# Editing an antibody Fv against antitoxin HigA-2

The target was antitoxin HigA-2 from Vibrio cholerae serotype O1: MSNRDLFAELSSALVEAKQHSEGKLTLKTHHVNDVGELNISPDEIVSIREQFNMSRGVFARLLHTSSRTLENWEQGRSVPNGQAVTLLKLVQRHPETLSHIAEL

The starting Fv, with heavy (H:) and light (L:) chains each numbered sequentially, was: VH: EVQLVQSGAEVKKPGESLKISCKGSGYRFELLGIGWVRQMPGKGLEWMGDIDIYNSKTTYSEKFKVQVTISADKSISTAYLQWSSLKASDTAMYYCARIFLVSALPGGRAYGYWGQGTLVTVSS VL: DIVMTQTPLSLSVTPGQPASISCRSSQSLVDSNGNTVLHWYLQKPGQSPQLLIYKVSNRASGVPDRFSGSGSGTDFTLKISRVEAEDVGVYYCSQRLQGLATFGQGTKVEIK

Predicted starting complex, target first:
């Protein structure tokens, strides 16, 4: 129950943040639009995975993404969406989250 | 729900081989490791080692490194603990336990779920 | 090899009274990320061990808030604010700072 509640809350927060951002792209006074937006560098993504001593294959499967997508993020060839950034930051700050994700 | 179900109790003689099992369910088995813990009658817990299922990478306690083999078959969500030649001193309860990641570093592994135990009795 | 020493090895407690268990490690349990990787397990009579506290003070899922952990470096304490009948069992501290786990000897808690 608690694992599903956490994932649902994260998913809902990501959707709400995305909708909010899209609705306000045209206004010059949107310092409010950046509140709660997260970013993550390729080096940070590699650091998180390597601290867990995980291959790209394992880490990607835990995050419900492909090894190719994760590689592109780590090499800077693409940028994770806001939902993925939120998840990566959560895993970084609360490592036990990965164990809970494996239970989904 | 997460469950680890171990194989049944064993009565063996010295010199015999044995392979006991631990089947995991309720999570993606290949993504989290399994450890093995021995408890001799009336004694405390002793860590034997663990396995990273996805990579089949094992880490052993120095005490148990040459005495047992830890393995897994991810296609059937099962980890194993195996002896090639049992001794009377191997009489104990053996628990499997699933890794719970509490820190990124290797020291950040705790055991969040435990099997029911497998009693192994070795007597002549 | 990191030795974990628990005191006392046995503890008899009147129901409703507090209990305190000490665990000392032979070296610091602080890892290179600043995490202190000291965990507590409870083995109730006839049952498998269960994770009680992780990283010194974090309660595992379903663990009542009467359990609390504290400490740093090499000295750690598990406290039960009011012992109940269901708290009977053997408590173990554990670490695996260098990837190799060790357990303390265990502290048997009984109701008198």
């Amino acid at each position: 129950m608690s694992n599903r509640d956490l994932f649902a809350e994260l998913s809902s927060a990501l959707v709400e943040a995305k909708q909010h951002s899209e609705g306000k792209l045209t206004l010059k006074t949107h310092h409010v639009n950046d509140v709660g937006e997260l970013n993550i560098s390729p080096d940070e993504i590699v650091s998180i995975r390597e601290q867990f001593n995980m291959s790209r294959g394992v880490f990607a499967r835990l995050l419900h993404t492909s090894s190719r997508t994760l590689e592109n993020w780590e090499q800077g060839r693409s940028v994770p969406n806001g939902q993925a950034v939120t998840l990566l930051k959560l895993v970084q700050r609360h490592p036990e989250t990965l164990s809970h994700i494996a239970e989904l | 729900e997460v469950q680890l179900v171990q194989s049944g109790a064993e009565v063996k003689k010295p010199g015999e081989s044995l392979k006991i099992s631990c089947k995991g369910s309720g999570y993606r088995f290949e993504l989290l490791g399994i450890g093995w813990v021995r408890q001799m009658p009336g004694k405390g817990l002793e860590w034997m080692g663990d396995i990273d299922i996805y990579n089949s990478k094992t880490t052993y306690s120095e005490k148990f490194k040459v005495q047992v083999t830890i393995s897994a078959d991810k296609s059937i969500s099962t980890a194993y603990l195996q002896w090639s030649s049992l001794k009377a001193s191997d009489t104990a309860m053996y628990y499997c336990a699933r890794i719970f990641l509490v820190s990124a570093l290797p020291g950040g592994r705790a055991y969040g779920y435990w099997g029911q135990g497998t009693l192994v009795t070795v007597s002549s | 090899d990191i030795v974990m020493t628990q005191t006392p090895l046995s503890l008899s407690v009147t129901p409703g009274q507090p209990a305190s268990i000490s665990c000392r490690s032979s070296q610091s349990l602080v890892d290179s990320n600043g995490n202190t990787v000291l965990h507590w397990y409870l083995q109730k009579p006839g049952q498998s061990p269960q994770l009680l506290i992780y990283k010194v003070s974090n309660r595992a899922s379903g663990v009542p808030d009467r359990f609390s952990g504290s400490g740093s470096g090499t000295d750690f304490t598990l406290k039960i604010s009011r012992v109940e009948a269901e708290d009977v069992g053997v408590y173990y501290c554990s670490q695996r700072l260098q990837g190799l786990a060790t357990f303390g000897q265990g502290t048997k808690v009984e109701i008198k």

All structures were computer models, and all effects on binding were predicted from them rather than measured.

## Round 1: H:Arg28Tyr

In CDR-H1, H:Arg28 hydrogen-bonded to target His64 and the backbones of Arg61, Leu62, Ile101 and Ala102, and lay against Leu62 and His64. Following the edit to tyrosine, the Fv was predicted to bind about as tightly as the starting design, which remained the running best. Tyrosine kept only the main-chain bond to Ala102 and rested on that residue. New contacts elsewhere, including H:Tyr113 with target Glu103, may have compensated.

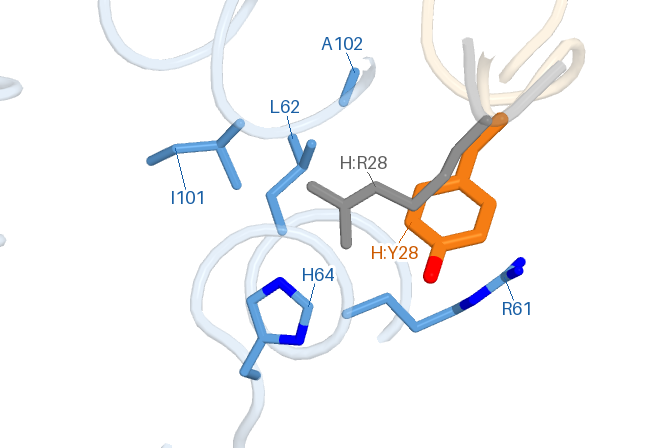
H:Arg28Tyr, with the old side chain gray, the new one orange, and target Arg61, Leu62, His64, Ile101 and Ala102 blue. Only one of the repeated predictions is pictured each time, with dashes for its possible hydrogen bonds; the description keeps to bonds found in a majority of the models.

## Round 2: H:Lys57Leu

H:Lys57, in CDR-H2, only grazed target Asn53. Leucine here was flagged as making little difference to predicted affinity, and was not kept. It found no stable partner, which suggested that this position lay too far toward the rim for either side chain to matter.

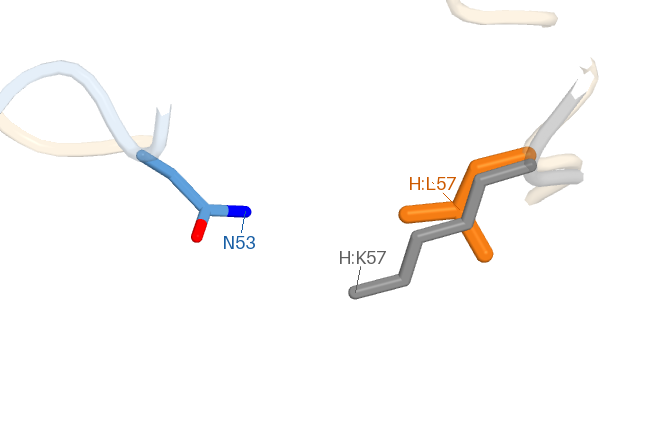
H:Lys57Leu beside target Asn53.

## Round 3: H:Ser103Glu

In CDR-H3, H:Ser103 brushed target Phe52 and Pro95. For modelled binding, the edit to glutamate was inconsequential, so serine stayed. Glutamate made the same glancing contacts, its extra length and charge apparently finding no use beside these nonpolar residues.

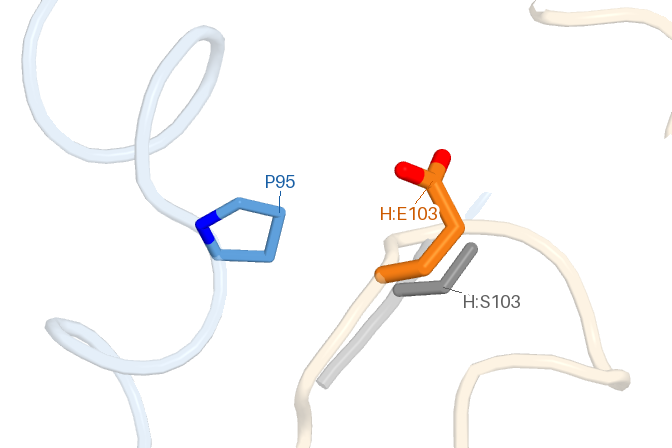
H:Ser103Glu beside target Pro95.

## Round 4: H:Arg28Ser

Serine replaced the long H:Arg28 side chain that reached target Arg61, Leu62, His64 and Ile101. The Fv was expected to bind about as tightly as the running best, which stood. Only the main-chain bond to target Ala102 survived, so the arginine's other hydrogen bonds seemed dispensable in this background.

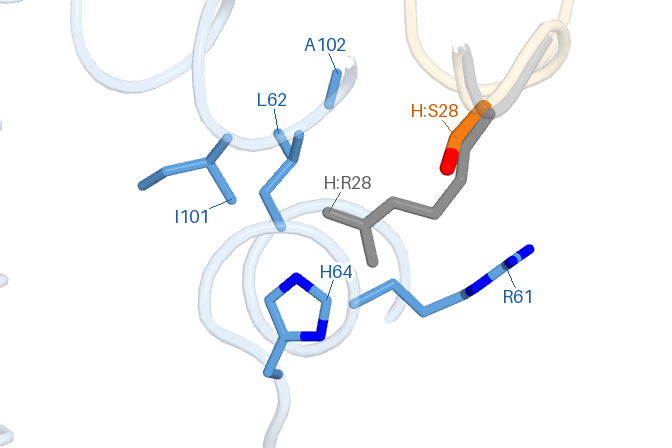
H:Arg28Ser with target Arg61, Leu62, His64, Ile101 and Ala102.

## Round 5: H:Leu101Ile

H:Leu101, in CDR-H3, sat against target Phe52 and Leu98, its backbone bonded to Glu96 and Ser99. Isoleucine registered as a predicted affinity gain and entered the running best. It lost the Glu96 bond but kept the other contacts and added target Pro95. Branching closer to the backbone probably fitted this hydrophobic patch better.

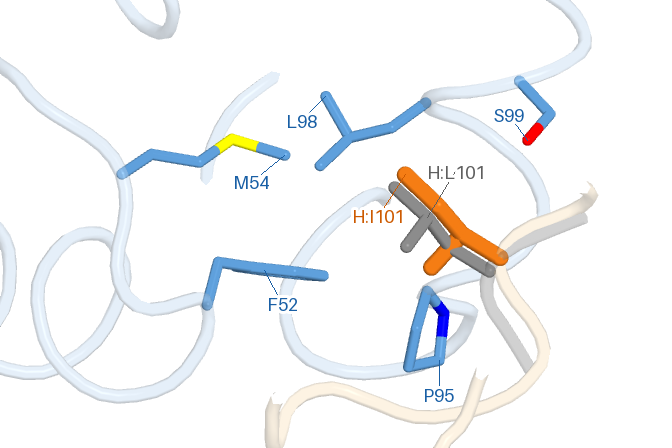
H:Leu101Ile with target Phe52, Met54, Pro95, Leu98 and Ser99.

## Round 6: H:Arg98Leu

At the base of CDR-H3, H:Arg98 formed a salt bridge with target Glu103. The edit to leucine was harmful to predicted binding and was dropped. Leucine made no lasting contact, and although H:Tyr113 gained a hydrogen bond to that glutamate, a neutral donor was apparently a poor substitute for the positive charge.

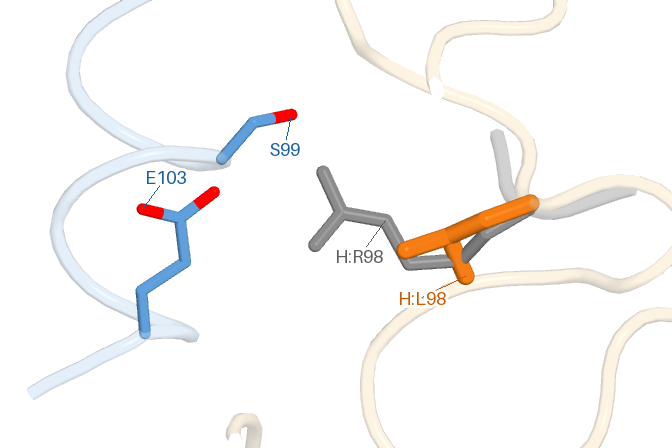
H:Arg98Leu with target Ser99 and Glu103.

## Round 7: L:Asp31Ala

L:Asp31, in CDR-L1, had no persistent contact with the target. With alanine there, the Fv was predicted to bind slightly more tightly and became the running best. Alanine made no stable contact either, but target Gln51 exchanged its contacts with L:Asn33 and H:Ala104 for a main-chain bond to H:Leu105. The benefit was presumably indirect, through a small resettling of the loops.

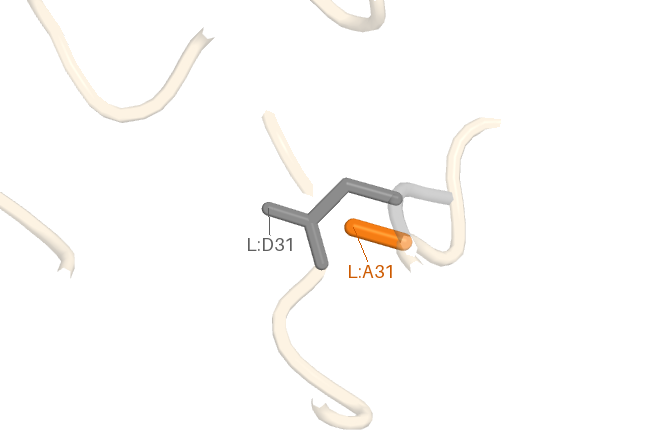
L:Asp31Ala, with no target residue near enough to draw.

## Round 8: H:Gly26Asn

H:Gly26, in CDR-H1, scarcely reached target Glu103. Asparagine was flagged as a predicted affinity loss and was discarded. It touched target Ser2, while H:Tyr54 lost target Arg61 and H:Leu105 lost its bond to target Gln51. Glycine's backbone freedom may have helped seat the loop, though the local contacts did not establish that.

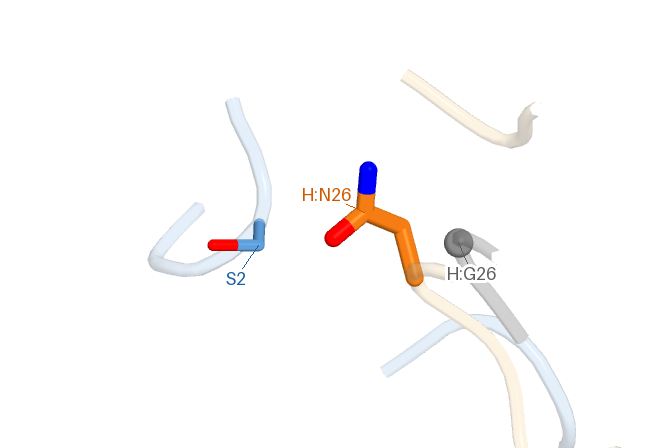
H:Gly26Asn beside target Ser2.

## Round 9: H:Tyr54Thr

In CDR-H2, H:Tyr54 lay across target Gly57, Val58 and Arg61. Shortening it to threonine hurt computed binding, so tyrosine stayed. Threonine reached only Val58, and the salt bridge from H:Glu30 to target Arg61 also disappeared. A broad ring probably covered this helical surface in a way that a short side chain could not.

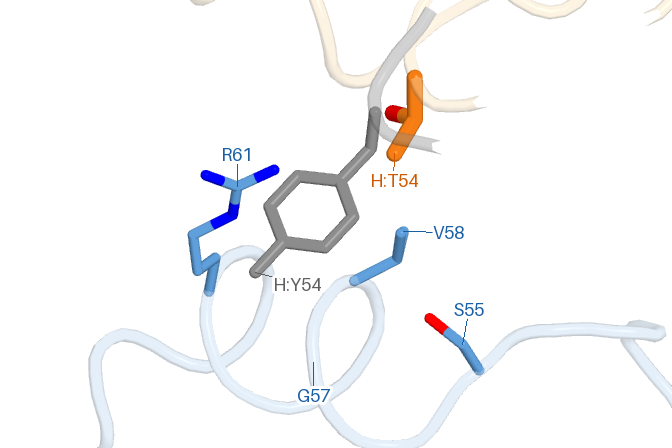
H:Tyr54Thr with target Ser55, Gly57, Val58 and Arg61.

## Round 10: H:Ala104Gly

H:Ala104, in CDR-H3, rested on target Phe52. Following the edit to glycine, the Fv was predicted to bind less tightly, and alanine was retained. Glycine made a main-chain bond to Phe52 but no longer packed against it. Removing the methyl likely cost nonpolar contact and may have loosened the loop, since H:Leu105 and H:Pro106 also lost contacts.

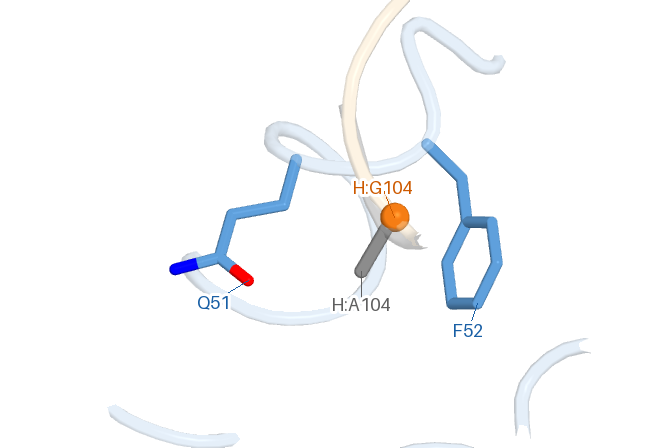
H:Ala104Gly with target Gln51 and Phe52.

## Round 11: H:Arg109Ser

Further along CDR-H3, H:Arg109 hydrogen-bonded to the backbone of target Phe52. Serine came out as roughly neutral for predicted affinity and was not carried forward. It had no steady partner, and other contacts shifted in both directions. The arginine's bond seemed either inexpensive to lose or readily offset.

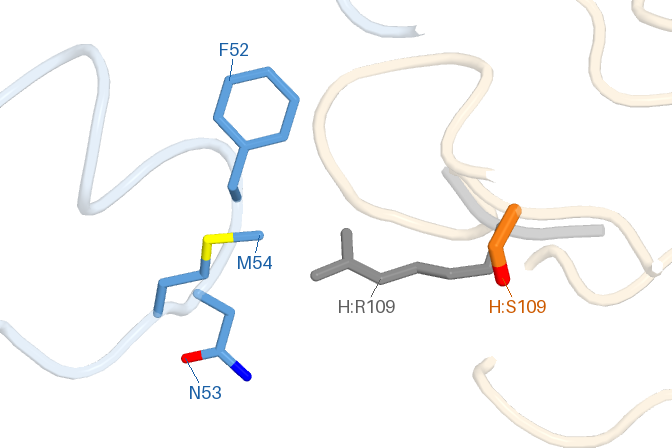
H:Arg109Ser with target Phe52, Asn53 and Met54.

## Round 12: H:Arg28Tyr

This edit recurred in a design now carrying H:Leu101Ile + L:Asp31Ala, where H:Arg28 bonded to the backbones of target Arg61, Ile101 and Ala102. It was harmful to predicted binding, and arginine stayed. Tyrosine kept the Ala102 bond and leaned on target His64 and Ala102, but both it and H:Tyr54 lacked contact with Arg61. The compensating H:Tyr113 contacts of round 1 were not gained this time, which might explain the different outcome.

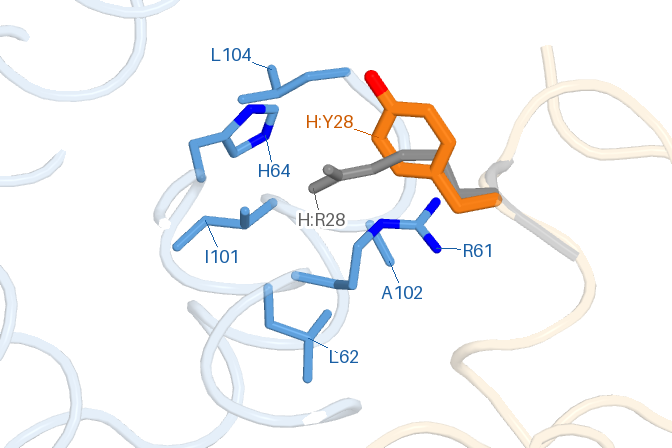
H:Arg28Tyr with target Arg61, Leu62, His64, Ile101, Ala102 and Leu104.

## Round 13: H:Ile101Asn

H:Ile101 nestled among target Phe52, Pro95 and Leu98, with a backbone bond to Ser99. With asparagine in its place, the Fv was expected to bind less tightly and was set aside. Asparagine lost Pro95 and restored the bond to target Glu96, reproducing leucine's contacts. Packing therefore seemed to matter more than that bond, and a polar amide probably suited the hydrophobic patch poorly.

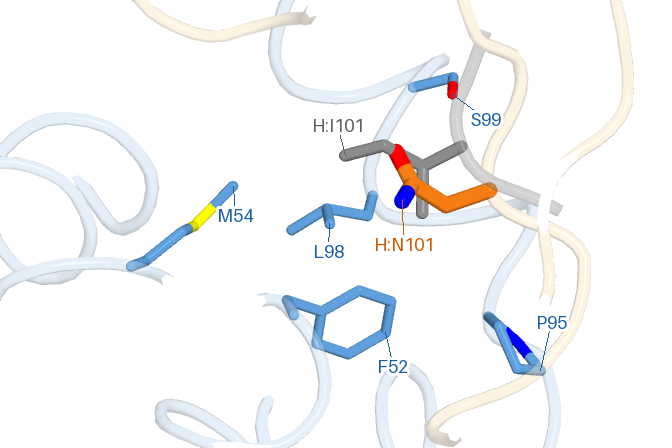
H:Ile101Asn with target Phe52, Met54, Pro95, Leu98 and Ser99.

## Round 14: H:Ala104Asp

Aspartate replaced H:Ala104, whose contact was target Phe52. The edit was flagged as a probable loss of predicted affinity and was not kept. Aspartate touched both target Gln51 and Phe52, while H:Tyr54 slipped off target Gly57 and Arg61. Any penalty may have come from shielding a carboxylate from water beside an aromatic ring.

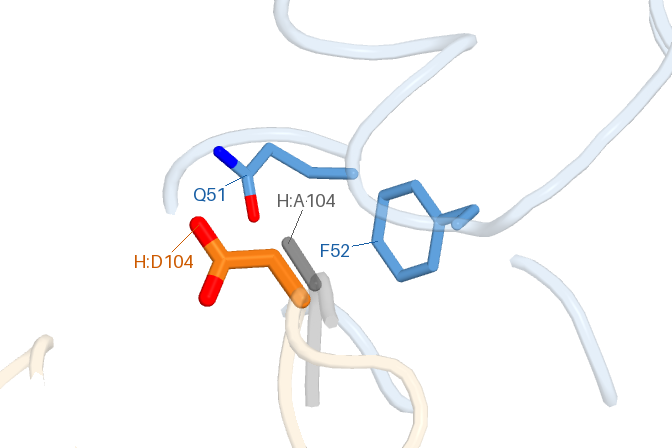
H:Ala104Asp with target Gln51 and Phe52.

## Round 15: H:Asn55Lys

H:Asn55, in CDR-H2, made only faint contact with target Ser55 and Val58. Lysine was detrimental to modelled binding and was dropped. It settled against Ser55, and H:Phe100 and H:Tyr113 picked up target Met1. These added contacts did not explain the loss.

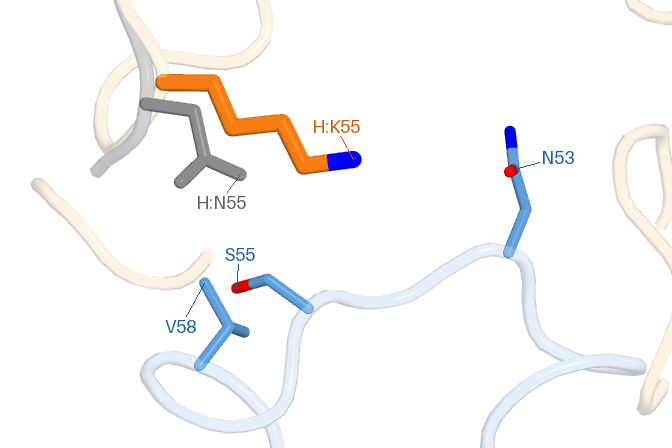
H:Asn55Lys with target Asn53, Ser55 and Val58.

## Round 16: H:Ala104Tyr

This edit put a large ring where H:Ala104 met target Phe52. The Fv was predicted to bind about as tightly as the running best, which kept alanine. Tyrosine spread over target Gln51, Phe52 and Pro95 and bonded to the backbone of Gln92, but H:Pro106 and H:Arg109 lost their contacts. There was apparently room for bulk, with gains and losses roughly cancelling.

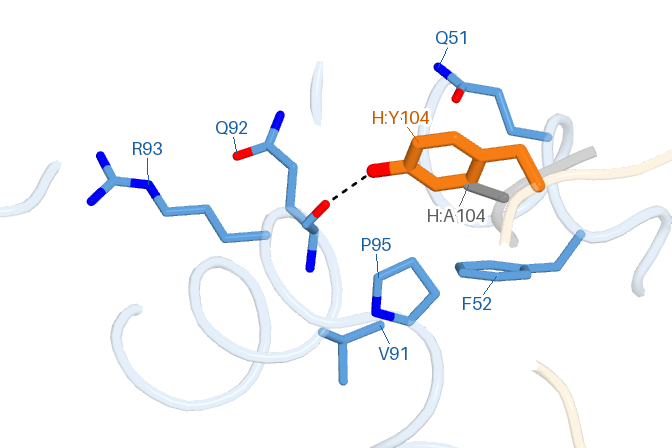
H:Ala104Tyr with target Gln51, Phe52, Val91, Gln92, Arg93 and Pro95.

## Round 17: H:Tyr27Leu

In CDR-H1, H:Tyr27 lay against target Glu103. Leucine registered as a predicted affinity loss, so tyrosine remained. Leucine held no stable contact, and neighbouring H:Arg28 lost its main-chain bond to target Ala102, while H:Glu30 lost its salt bridge. The ring may have both touched the target and positioned the loop.

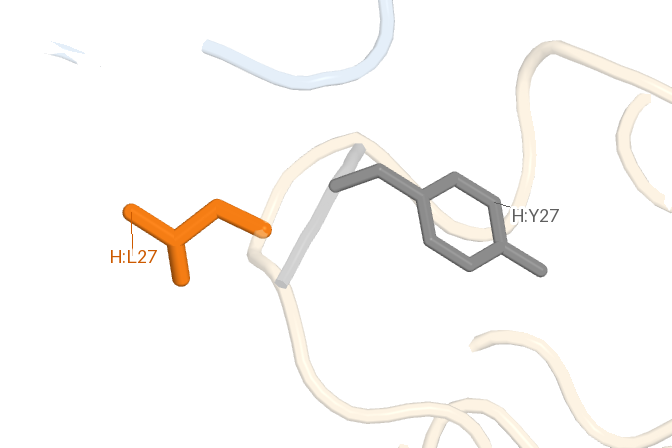
H:Tyr27Leu, with the old binder laid onto the new pose and no target residue near enough to draw.

## Round 18: H:Ser103Ala

Alanine removed the hydroxyl of H:Ser103, which skimmed target Phe52 and Pro95. For predicted binding this was slightly beneficial, and the edit joined the running best. The local contacts stayed marginal and offered no clear explanation. A small nonpolar group may simply have suited these neighbours better than serine or glutamate.

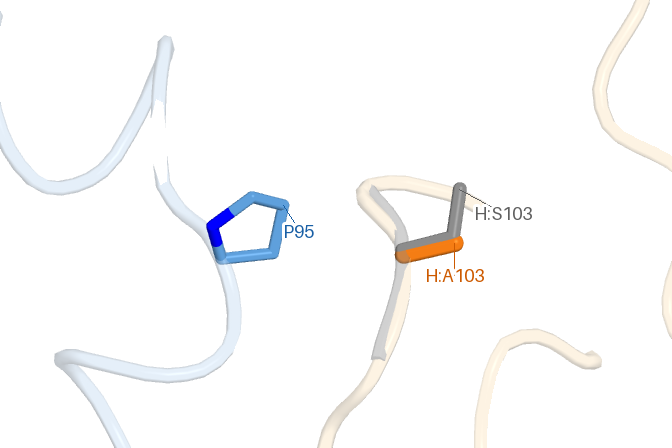
H:Ser103Ala beside target Pro95.

## H:Leu101Ile + H:Ser103Ala + L:Asp31Ala

The overall best design carried these three edits: VH: EVQLVQSGAEVKKPGESLKISCKGSGYRFELLGIGWVRQMPGKGLEWMGDIDIYNSKTTYSEKFKVQVTISADKSISTAYLQWSSLKASDTAMYYCARIFIVAALPGGRAYGYWGQGTLVTVSS VL: DIVMTQTPLSLSVTPGQPASISCRSSQSLVASNGNTVLHWYLQKPGQSPQLLIYKVSNRASGVPDRFSGSGSGTDFTLKISRVEAEDVGVYYCSQRLQGLATFGQGTKVEIK

It was predicted to bind far better than the starting Fv, with moderate confidence in the modelled interface.

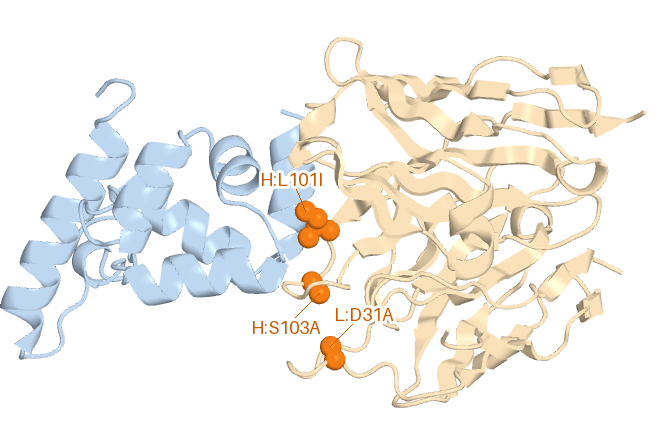
The final complex, with the target pale blue, the binder pale orange and the side chains that differ from the start as orange spheres.

The predictions favored a heavy-chain interface with a nonpolar CDR-H3 face against target Phe52, Met54, Pro95 and Leu98. H:Ile101 did better there than leucine or asparagine. Beside it, H:Ala104 was sufficient and tyrosine was tolerated, while H:Ala103 and the noncontacting L:Ala31 each helped slightly.

Around that patch, the models favored aromatic H:Tyr54 across target Gly57, Val58 and Arg61, and both aromatic H:Tyr27 and positively charged H:Arg98 at target Glu103. H:Arg28 was the safer choice at its position, as its value depended on the background. The predictions argued against replacing those rings or that salt bridge with smaller side chains, against glycine and probably aspartate in place of H:Ala104, and against H:Gly26Asn and H:Asn55Lys, even though both made new contacts.